The binder covered a surface of ScpB, a subunit of the bacterial SMC-Scp complex, here from candidate phyla bacteria. That surface combined a helix bearing both hydrophobic and charged side chains, the loop leading into it, and an aromatic patch near the C-terminus.

Target sequence: MEVSIKDSTSRKRIIEAILFASPSPVSIERLKKISDMRKKEVETCLEKLSKEYEERAFTIIKVNNKFQLVTKPEYEKFVERVRGKRVIKLSPQALETLAIILKEGPITRAKIEELRGVDSSHTLSVLLEWRLIRVKGKDRMAYLYEVTPYFYEYFKIEKS

The starting minibinder had 64 residues, forming an N-terminal loop and two helices: ENPGFDMANLTLEERAELLRVFISQLERDLKNREFNEEMREAVKDLRDAFRKALKKVEEEIAAQ

Here is the predicted structure of the unmutated complex.
């Protein structure tokens, strides 16, 4: 017999410990590497943990294909008393880039930079991370950017 | 399917606050920054879209 494989409860607790200790969302690939588990095993652990957390004050969320252990929204006012209000912010530069893409999209980075007069690589990266924009396709060799359906749904904005 | 960065977990009150922050920043930019007309129009349009969104969120909060 090979070196003994830990039982499913031990594997689940390993994933739980990694998520608890992690200050930011953790990818499946990083979970695999740290835990020395296969992808399917990690996914099963995440599913089992999520079910266990139904009656707990915290849960696992998935953000941009990464996983994070967070407190449930219904306890926010108590958590806020301990940690202060969460501040979620886009830079002024990211907001102006978003404004251009909303009005002129689908649009290339070169055209955005022409309108802004400055490099837009960082602001595009941030907006992609926030899922506010996506790559629609290409115009020749340049990617075209547009706001996402998520943007319209989240902010309840009518598409014109 | 998968929610965006951090925004998916916001309560209605947190979403309203996010919109207020965005609107305030855009208003400050419109007042204090020089934009060409095309950019000014784009920034104004985004601000107006967020203002409409904020009203809808505030109505939802009030309905609770």
């Amino acid at each position: 017999m090979e070196v003994s494989i830990k039982d499913s409860t031990s594997r689940k607790r390993i994933i739980e410990a990694i998520l608890f200790a992690s200050p930011s969302p953790v990818s499946i690939e990083r979970l695999k590497k740290i835990s020395d588990m296969r992808k399917k095993e990690v996914e099963t652990c995440l599913e089992k943990l999520s079910k266990e957390y139904e009656e707990r004050a915290f849960t696992i969320i998935k953000v941009n294909n990464k996983f994070q252990l967070v407190t449930k929204p219904e306890y926010e006012k108590f958590v806020e008393r301990v940690r202060g209000k969460r501040v979620i912010k886009l830079s002024p530069q990211a907001l102006e880039t978003l404004a251009i893409i909303l009005k002129e999209g689908p649009i290339t980075r070169a055209k955005i930079e022409e309108l802004r007069g400055v490099d837009s690589s960082h602001t595009l990266s941030v907006l992609l991370e926030w899922r506010l924009i996506r790559v629609k396709g290409k115009d020749r060799m340049a990617y075209l950017y547009e706001v996402t359906p998520y943007f319209y749904e989240y902010f309840k904005i009518e598409k014109s | 399917e998968n929610p965006g960065f951090d925004m998916a977990n916001l309560t209605l009150e947190e979403r309203a606050e996010l919109l207020r922050v965005f609107i305030s920043q855009l208003e400050r930019d419109l007042k204090n920054r020089e934009f060409n007309e095309e950019m000014r129009e784009a920034v104004k349009d985004l601000r107006d879209a967020f203002r409409k969104a904020l009203k809808k969120v505030e109505e939802e909060i009030a309905a609770q």

All structures and outcomes described here were computed, not measured. Each variant was built on the incumbent, the best design up to that point, and compared with it. Substitutions always belong to the binder, and their contact partners to the target.

With Asp6→Asn + Leu18→Ala, predicted engagement with the target faded sharply. In the N-terminal loop, Asp6 had grazed the target's Arg86, while Asn6 found no steady partner. In the first helix, Leu18 had brushed Ile88 and Tyr154, while alanine reached only Tyr154. The pose shifted, but such faint contacts hardly explained so large a loss.

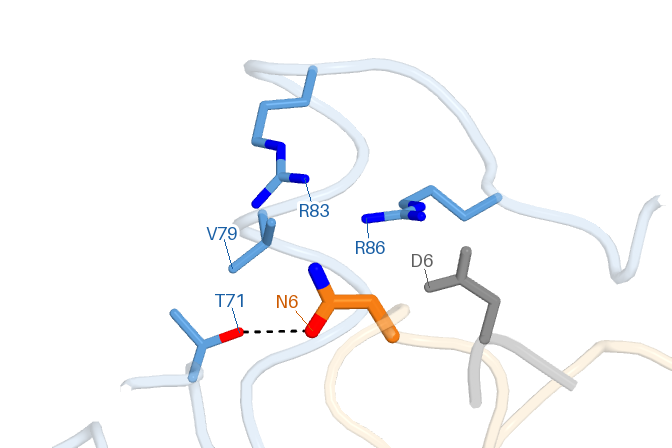
Asp6→Asn near target Arg83 and Arg86, with the old binder laid onto the new pose; the old side chain is gray, the new one orange and target residues blue. The close-ups each come from a single predicted structure, whose polar contacts are dashed; only those that persist from model to model count as bonds in the text.

For Leu10→Asp + Leu26→Ala, the predicted binding outlook was negative. Asp10 formed a salt bridge with Arg86 and a hydrogen bond with Tyr154, which leucine had only skimmed. Ala26, however, scarcely reached Leu95, and as the pose moved, the binder's Phe22 and Gln25 also left that residue. Lost hydrophobic cover may have outweighed the polar gains.

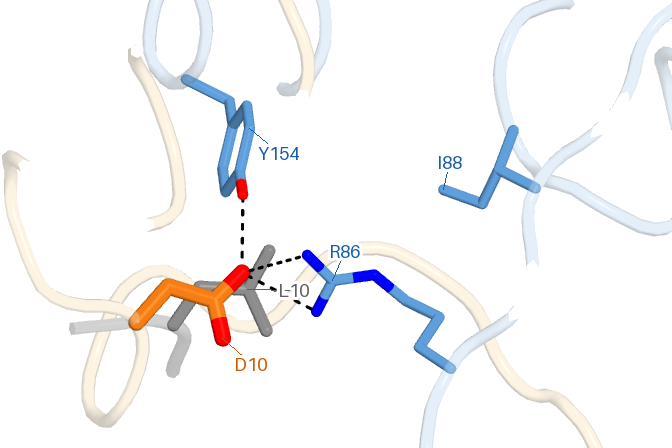
Leu10→Asp with target Arg86, Ile88 and Tyr154.

Following Leu19→Ala + Ala49→Gln, modelled affinity fell far below the incumbent's. Shortening Leu19 nearly removed its packing against Phe155. In the second helix, Gln49 kept the contact with Ile157 and added a hydrogen bond to the Glu158 backbone, but the pose shifted and the binder's Asp45 lost its salt bridge to Lys103. A gap beside Phe155 was a plausible cause, though neither substitution was tested alone.

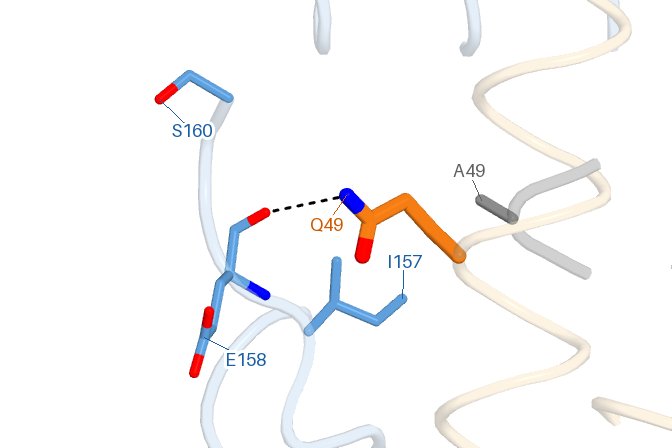
Ala49→Gln with target Ile157, Glu158 and Ser160.

Phe5→Val + Leu10→Gln came next, and predicted binding worsened greatly. Phe5 had rested on Trp130, whereas the smaller valine had no steady contact, and Gln10 merely brushed Lys85. In the altered pose, the binder's Met7 left Tyr150 and Tyr154, and Leu26 left Leu95. The loop seemed to have lost its hold without finding another.

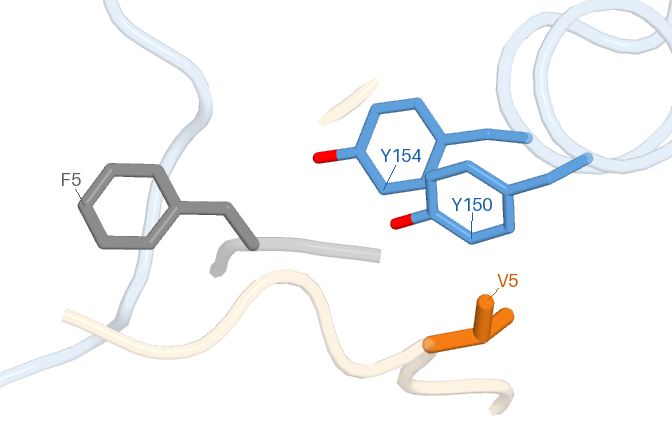
Phe5→Val near target Tyr150 and Tyr154, with the old binder laid onto the new pose.

The Met39→Lys variant's engagement with the target likely weakened, according to the prediction. From the second helix, methionine had packed against Glu96, Leu115 and Arg116. Lysine gave up the latter two for a salt bridge with Glu96 and contact with Ile100. This single substitution suggested that the site valued a flexible nonpolar side chain above an ion pair, since shielding a charge from water is costly.

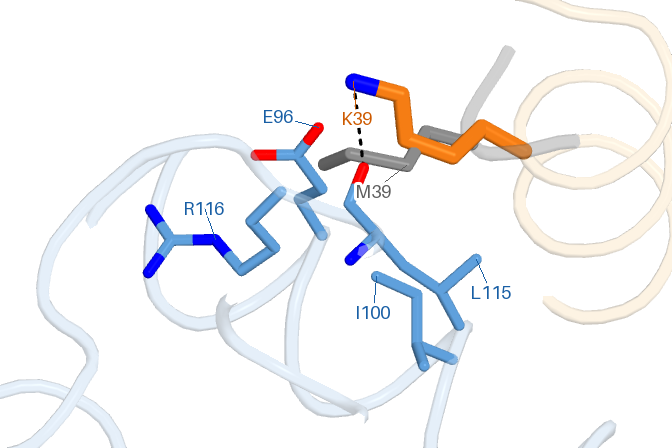
Met39→Lys with target Glu96, Ile100, Leu115 and Arg116.

For Asp29→Met, the computed outlook was positive. Aspartate, late in the first helix, had hardly touched Pro92, whereas methionine lay against both Pro92 and Glu96. The gain probably came from covering the proline ring and perhaps from removing a negative charge near the glutamate. This variant became the incumbent.

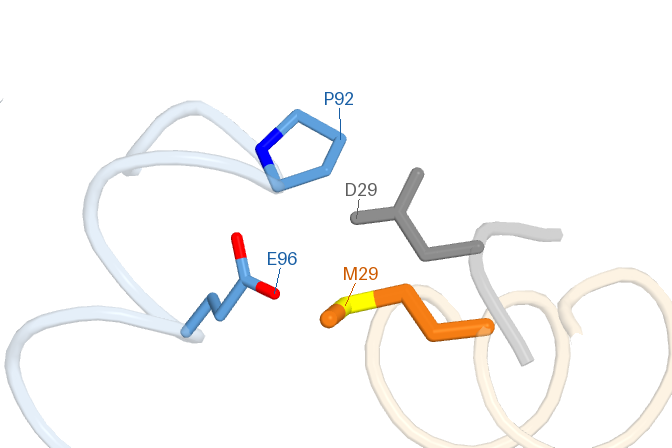
Asp29→Met with target Pro92 and Glu96.

After Phe5→Tyr + Met7→Gln, predicted affinity increased. The pose changed, and the loop left Trp130 and the aromatic residues that Met7 had covered. Tyr5 instead met the target's Ile61, Val70 and Pro73, and Gln7 met Glu76. The binder's Ala8 now packed against Tyr154, and its Leu10 and Glu14 against Lys85. The benefit may have lain in this rearrangement, and neither substitution could be credited separately. Both were carried forward.

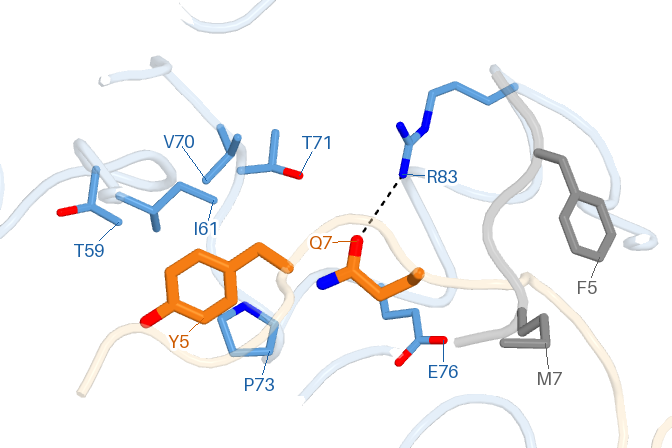
Phe5→Tyr + Met7→Gln with target Ile61, Val70, Pro73 and Glu76, the old binder laid onto the new pose.

With Gly4→Gln + Leu26→Lys, binding was predicted to worsen severely. The complex could not be placed with confidence, so no new contacts could be read. Gly4 had lacked a steady partner, while Leu26 had packed against Leu95. Putting a charge on that hydrophobic spot was the likelier culprit, although losing glycine's flexibility could have contributed.

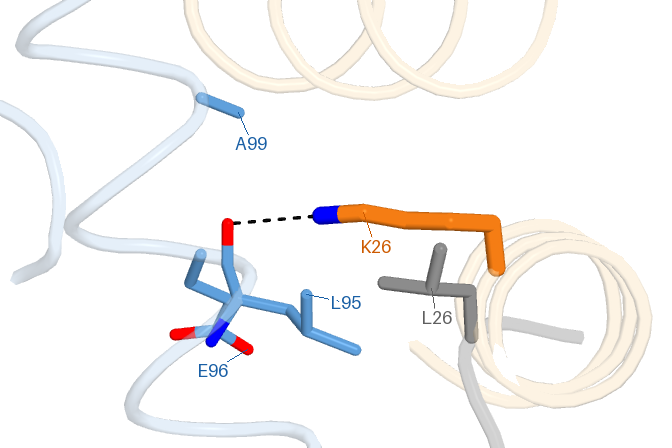
Leu26→Lys with target Leu95, Glu96 and Ala99.

The Ala49→Asp variant's modelled engagement remained steady. Aspartate packed against Ile157, which alanine only grazed in this incumbent. A carboxylate offers little to a hydrocarbon side chain, which may explain why closer contact brought no benefit. Ala49 was retained.

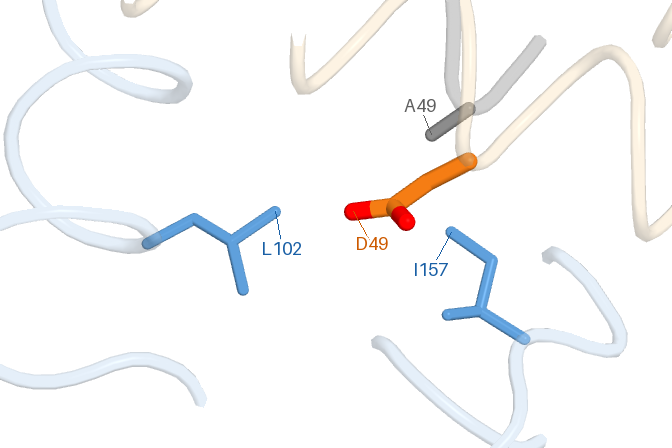
Ala49→Asp with target Leu102 and Ile157.

For Val21→Tyr, the predicted outlook was neutral. Neither side chain made steady contact from this position in the first helix, so the added ring apparently had nothing to work against. The incumbent stood.

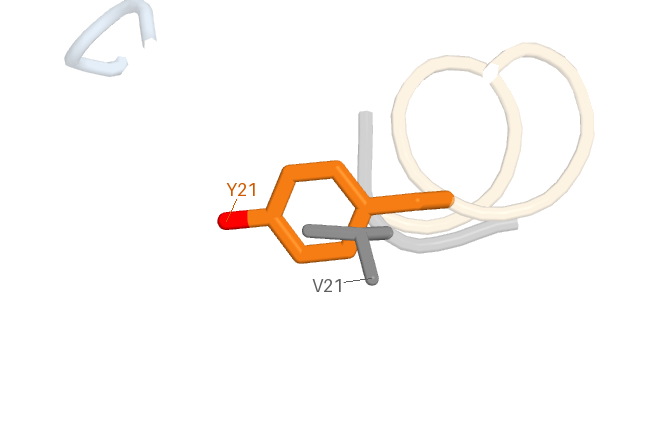
Val21→Tyr, with no target residue close enough to be drawn.

Following Val21→Tyr + Phe22→His, computed affinity rose. Phe22 had packed against Ile88, Leu90, Leu95 and Phe155. Histidine kept Leu95 and Phe155 and hydrogen-bonded to the Leu90 backbone, a role that the binder's Gln25 gave up. Tyr21 now lay against Lys89. Because tyrosine alone had been neutral, the gain pointed to histidine, a ring able both to pack and to hydrogen-bond, or to cooperation between the two. The pair entered the incumbent.

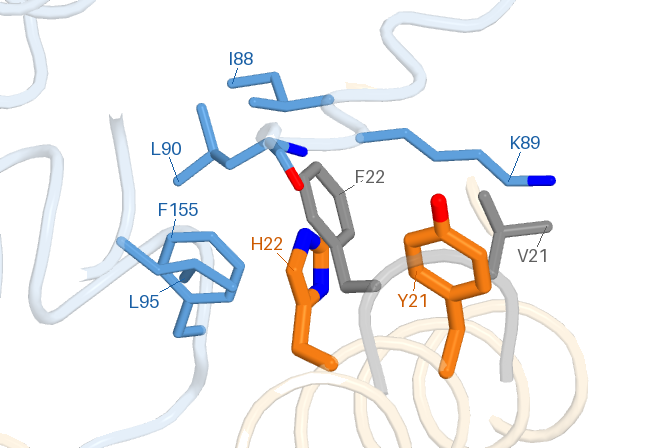
Val21→Tyr + Phe22→His with target Ile88, Lys89, Leu90, Leu95 and Phe155.

When Ala8→Phe + Lys56→Arg was introduced, predicted binding held. Phe8 preserved the backbone hydrogen bond with Arg86 and extended its packing from Tyr154 to Tyr150 and Glu153. Arg56 kept the salt bridge to Glu158 and added a hydrogen bond to the Lys156 backbone. Losses elsewhere, including the binder's Leu18 leaving Tyr154, may have offset these additions. Neither substitution was kept.

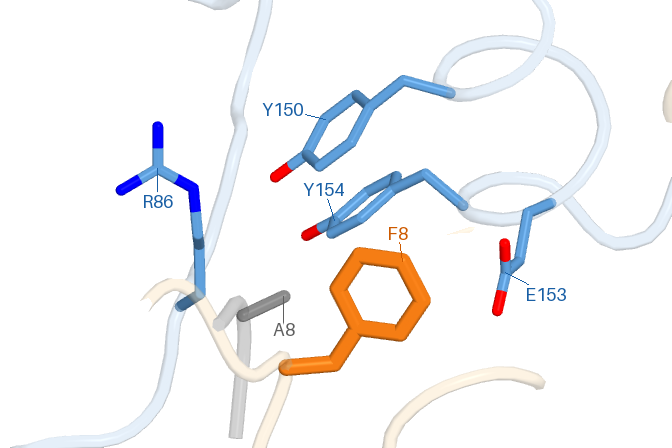
Ala8→Phe with target Arg86, Tyr150, Glu153 and Tyr154.

With Asn2→Asp + Phe35→Tyr, expected engagement stayed much the same. Position 2 had no steady partner in either form. Between the helices, Tyr35 rested on Glu96 as phenylalanine had and added a hydrogen bond to it, while the binder's Asn36 lost its bond to the Leu115 backbone. This looked like an even trade, and the incumbent remained.

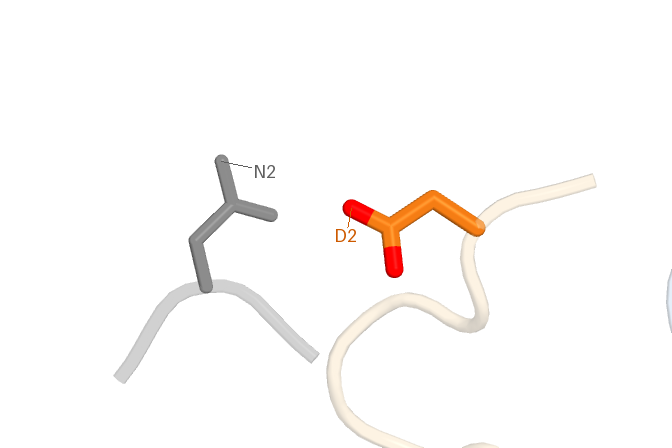
Asn2→Asp, with the old binder laid onto the new pose and no target residue close enough to be drawn.

The modelled outlook for Arg15→Gln was neutral. Glutamine preserved the hydrogen bond to the Tyr154 backbone and the packing against Lys156, while removing a positive charge from beside that lysine. Any relief may have been cancelled as the binder's Ala8 and Asn9 lost backbone hydrogen bonds to Arg86 and Lys85. Arg15 stayed.

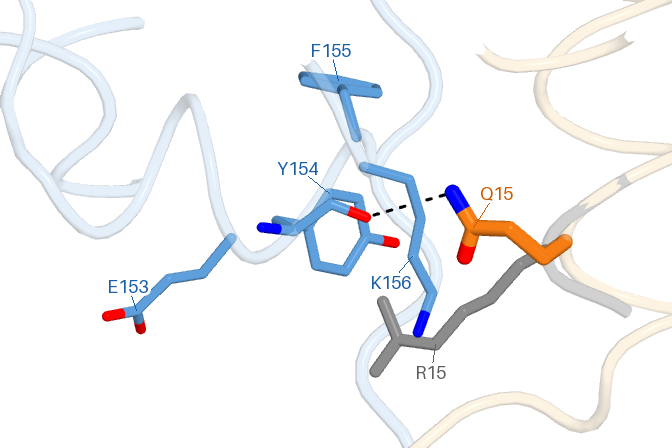
Arg15→Gln with target Glu153, Tyr154, Phe155 and Lys156.

After Leu18→Met + Gln25→Asn, predicted affinity was maintained. Met18 kept Tyr154 and exchanged Lys89 for Val87 and Phe155, while Asn25, like glutamine, only skimmed Leu90 and Leu95. One flexible hydrophobic side chain seemed to serve about as well as another at position 18. The variant was not adopted.

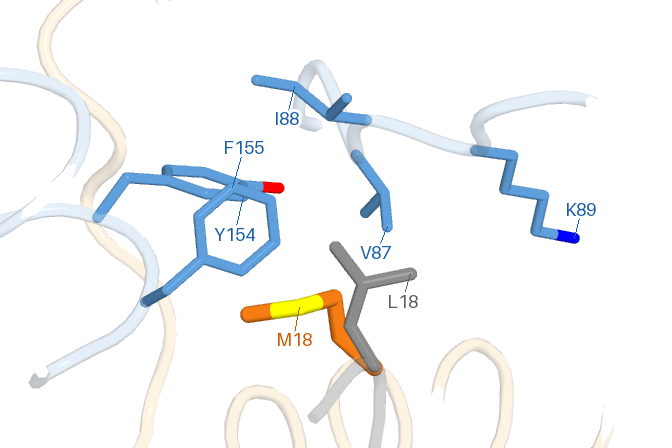
Leu18→Met with target Val87, Lys89, Tyr154 and Phe155.

For Phe35→Asn + Ala53→Trp, the prediction was much poorer binding. Asn35 lost the packing that the aromatic ring had made against Glu96. Ala53 had fitted against Lys156 and Ile157, but tryptophan touched only Lys156, and the binder's Arg15 and Leu10 left Lys156 and Tyr154, respectively. Crowding at position 53, the missing ring at 35, or both could have been responsible.

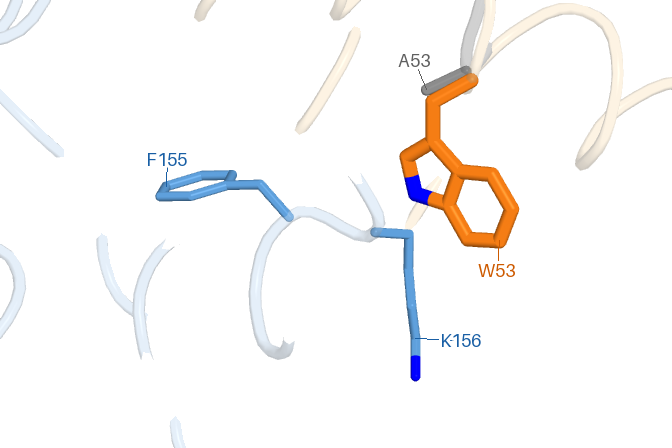
Ala53→Trp with target Phe155 and Lys156, the old binder laid onto the new pose.

The Pro3→Ala + Arg15→Lys variant's computed engagement was essentially unchanged. Position 3 made no steady contact before or after. Lys15 reproduced arginine's hydrogen bond to the Tyr154 backbone and its packing against Lys156, suggesting, as glutamine had, that a long hydrogen-bond donor sufficed. The incumbent was kept.

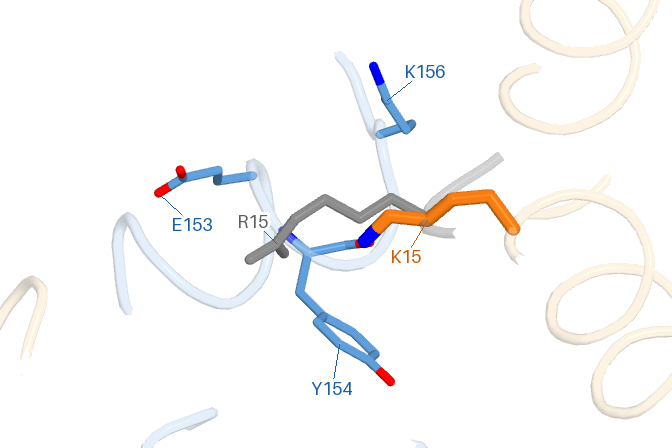
Arg15→Lys with target Glu153, Tyr154 and Lys156.

For Asn9→Gly + Leu18→Ile, the predicted outlook was neutral. Glycine gave up hydrogen bonds to Gly84 and Lys85, barely reaching the latter, while Ile18 kept Tyr154 and swapped Lys89 for Val87. The loop's bonds may have been too exposed to water to matter much. Neither substitution was carried forward.

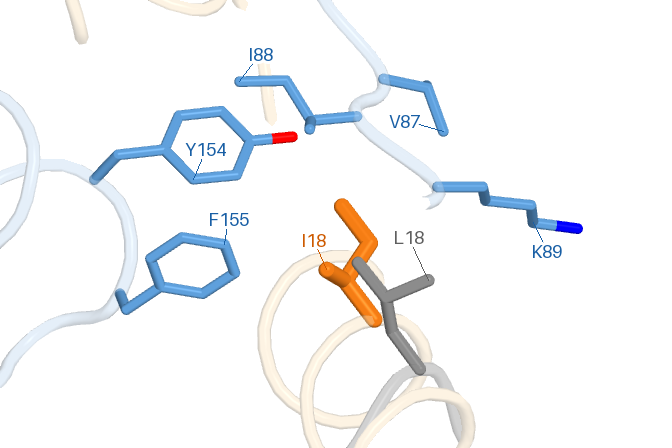
Leu18→Ile with target Val87, Lys89, Tyr154 and Phe155.

The best design overall therefore carried Phe5→Tyr + Met7→Gln + Val21→Tyr + Phe22→His + Asp29→Met. It was predicted to bind far better than the starting design, with a confidently modelled interface, although Tyr5 and Gln7 were no longer among its contacting residues.

Final sequence: ENPGYDQANLTLEERAELLRYHISQLERMLKNREFNEEMREAVKDLRDAFRKALKKVEEEIAAQ

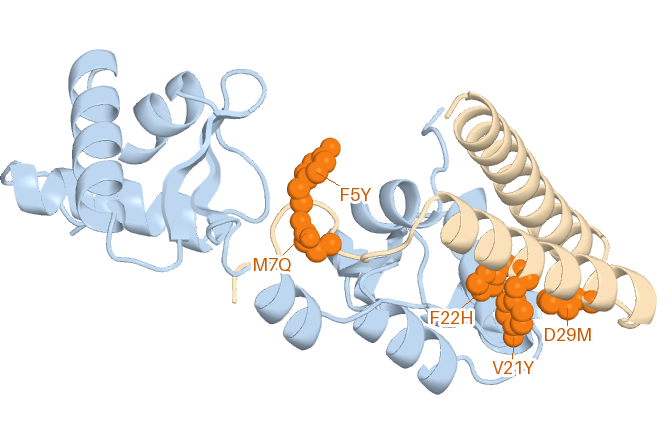
The whole final complex, with the target pale blue, the binder pale orange and side chains that differ from the start as orange spheres.

Taken together, the predictions favored nonpolar cover for the target helix running from Pro92. The binder's Met29 lay on Pro92, Leu26 on Leu95, and Met39 among Glu96, Ile100, Leu115 and Arg116, with an aromatic ring at 35 beside Glu96. At the neighboring patch they favored Leu19 against Phe155, a sizeable hydrophobic residue at 18 against Tyr154, and a small one at 53. Much of this evidence came from paired substitutions, with the cleanest at positions 29 and 39. The binder's Leu46 and Phe50 also made hydrophobic contacts but were never varied.

Polar groups were favored where they accompanied packing, as with His22 reaching the Leu90 backbone while Tyr21 rested on Lys89. The binder's Arg33, Asp45 and Lys56 paired with Glu96, Lys103 and Glu158, though their individual worth was not established. Position 15 accepted several long hydrogen-bond donors, and the N-terminal loop did well with Tyr5 and Gln7 together, lying along the target's Lys85 and Arg86. The predictions argued against shrinking the hydrophobic side chains, putting lysine at 26 or 39, adding bulk at 53, and trading nonpolar packing for a new salt bridge or hydrogen bond.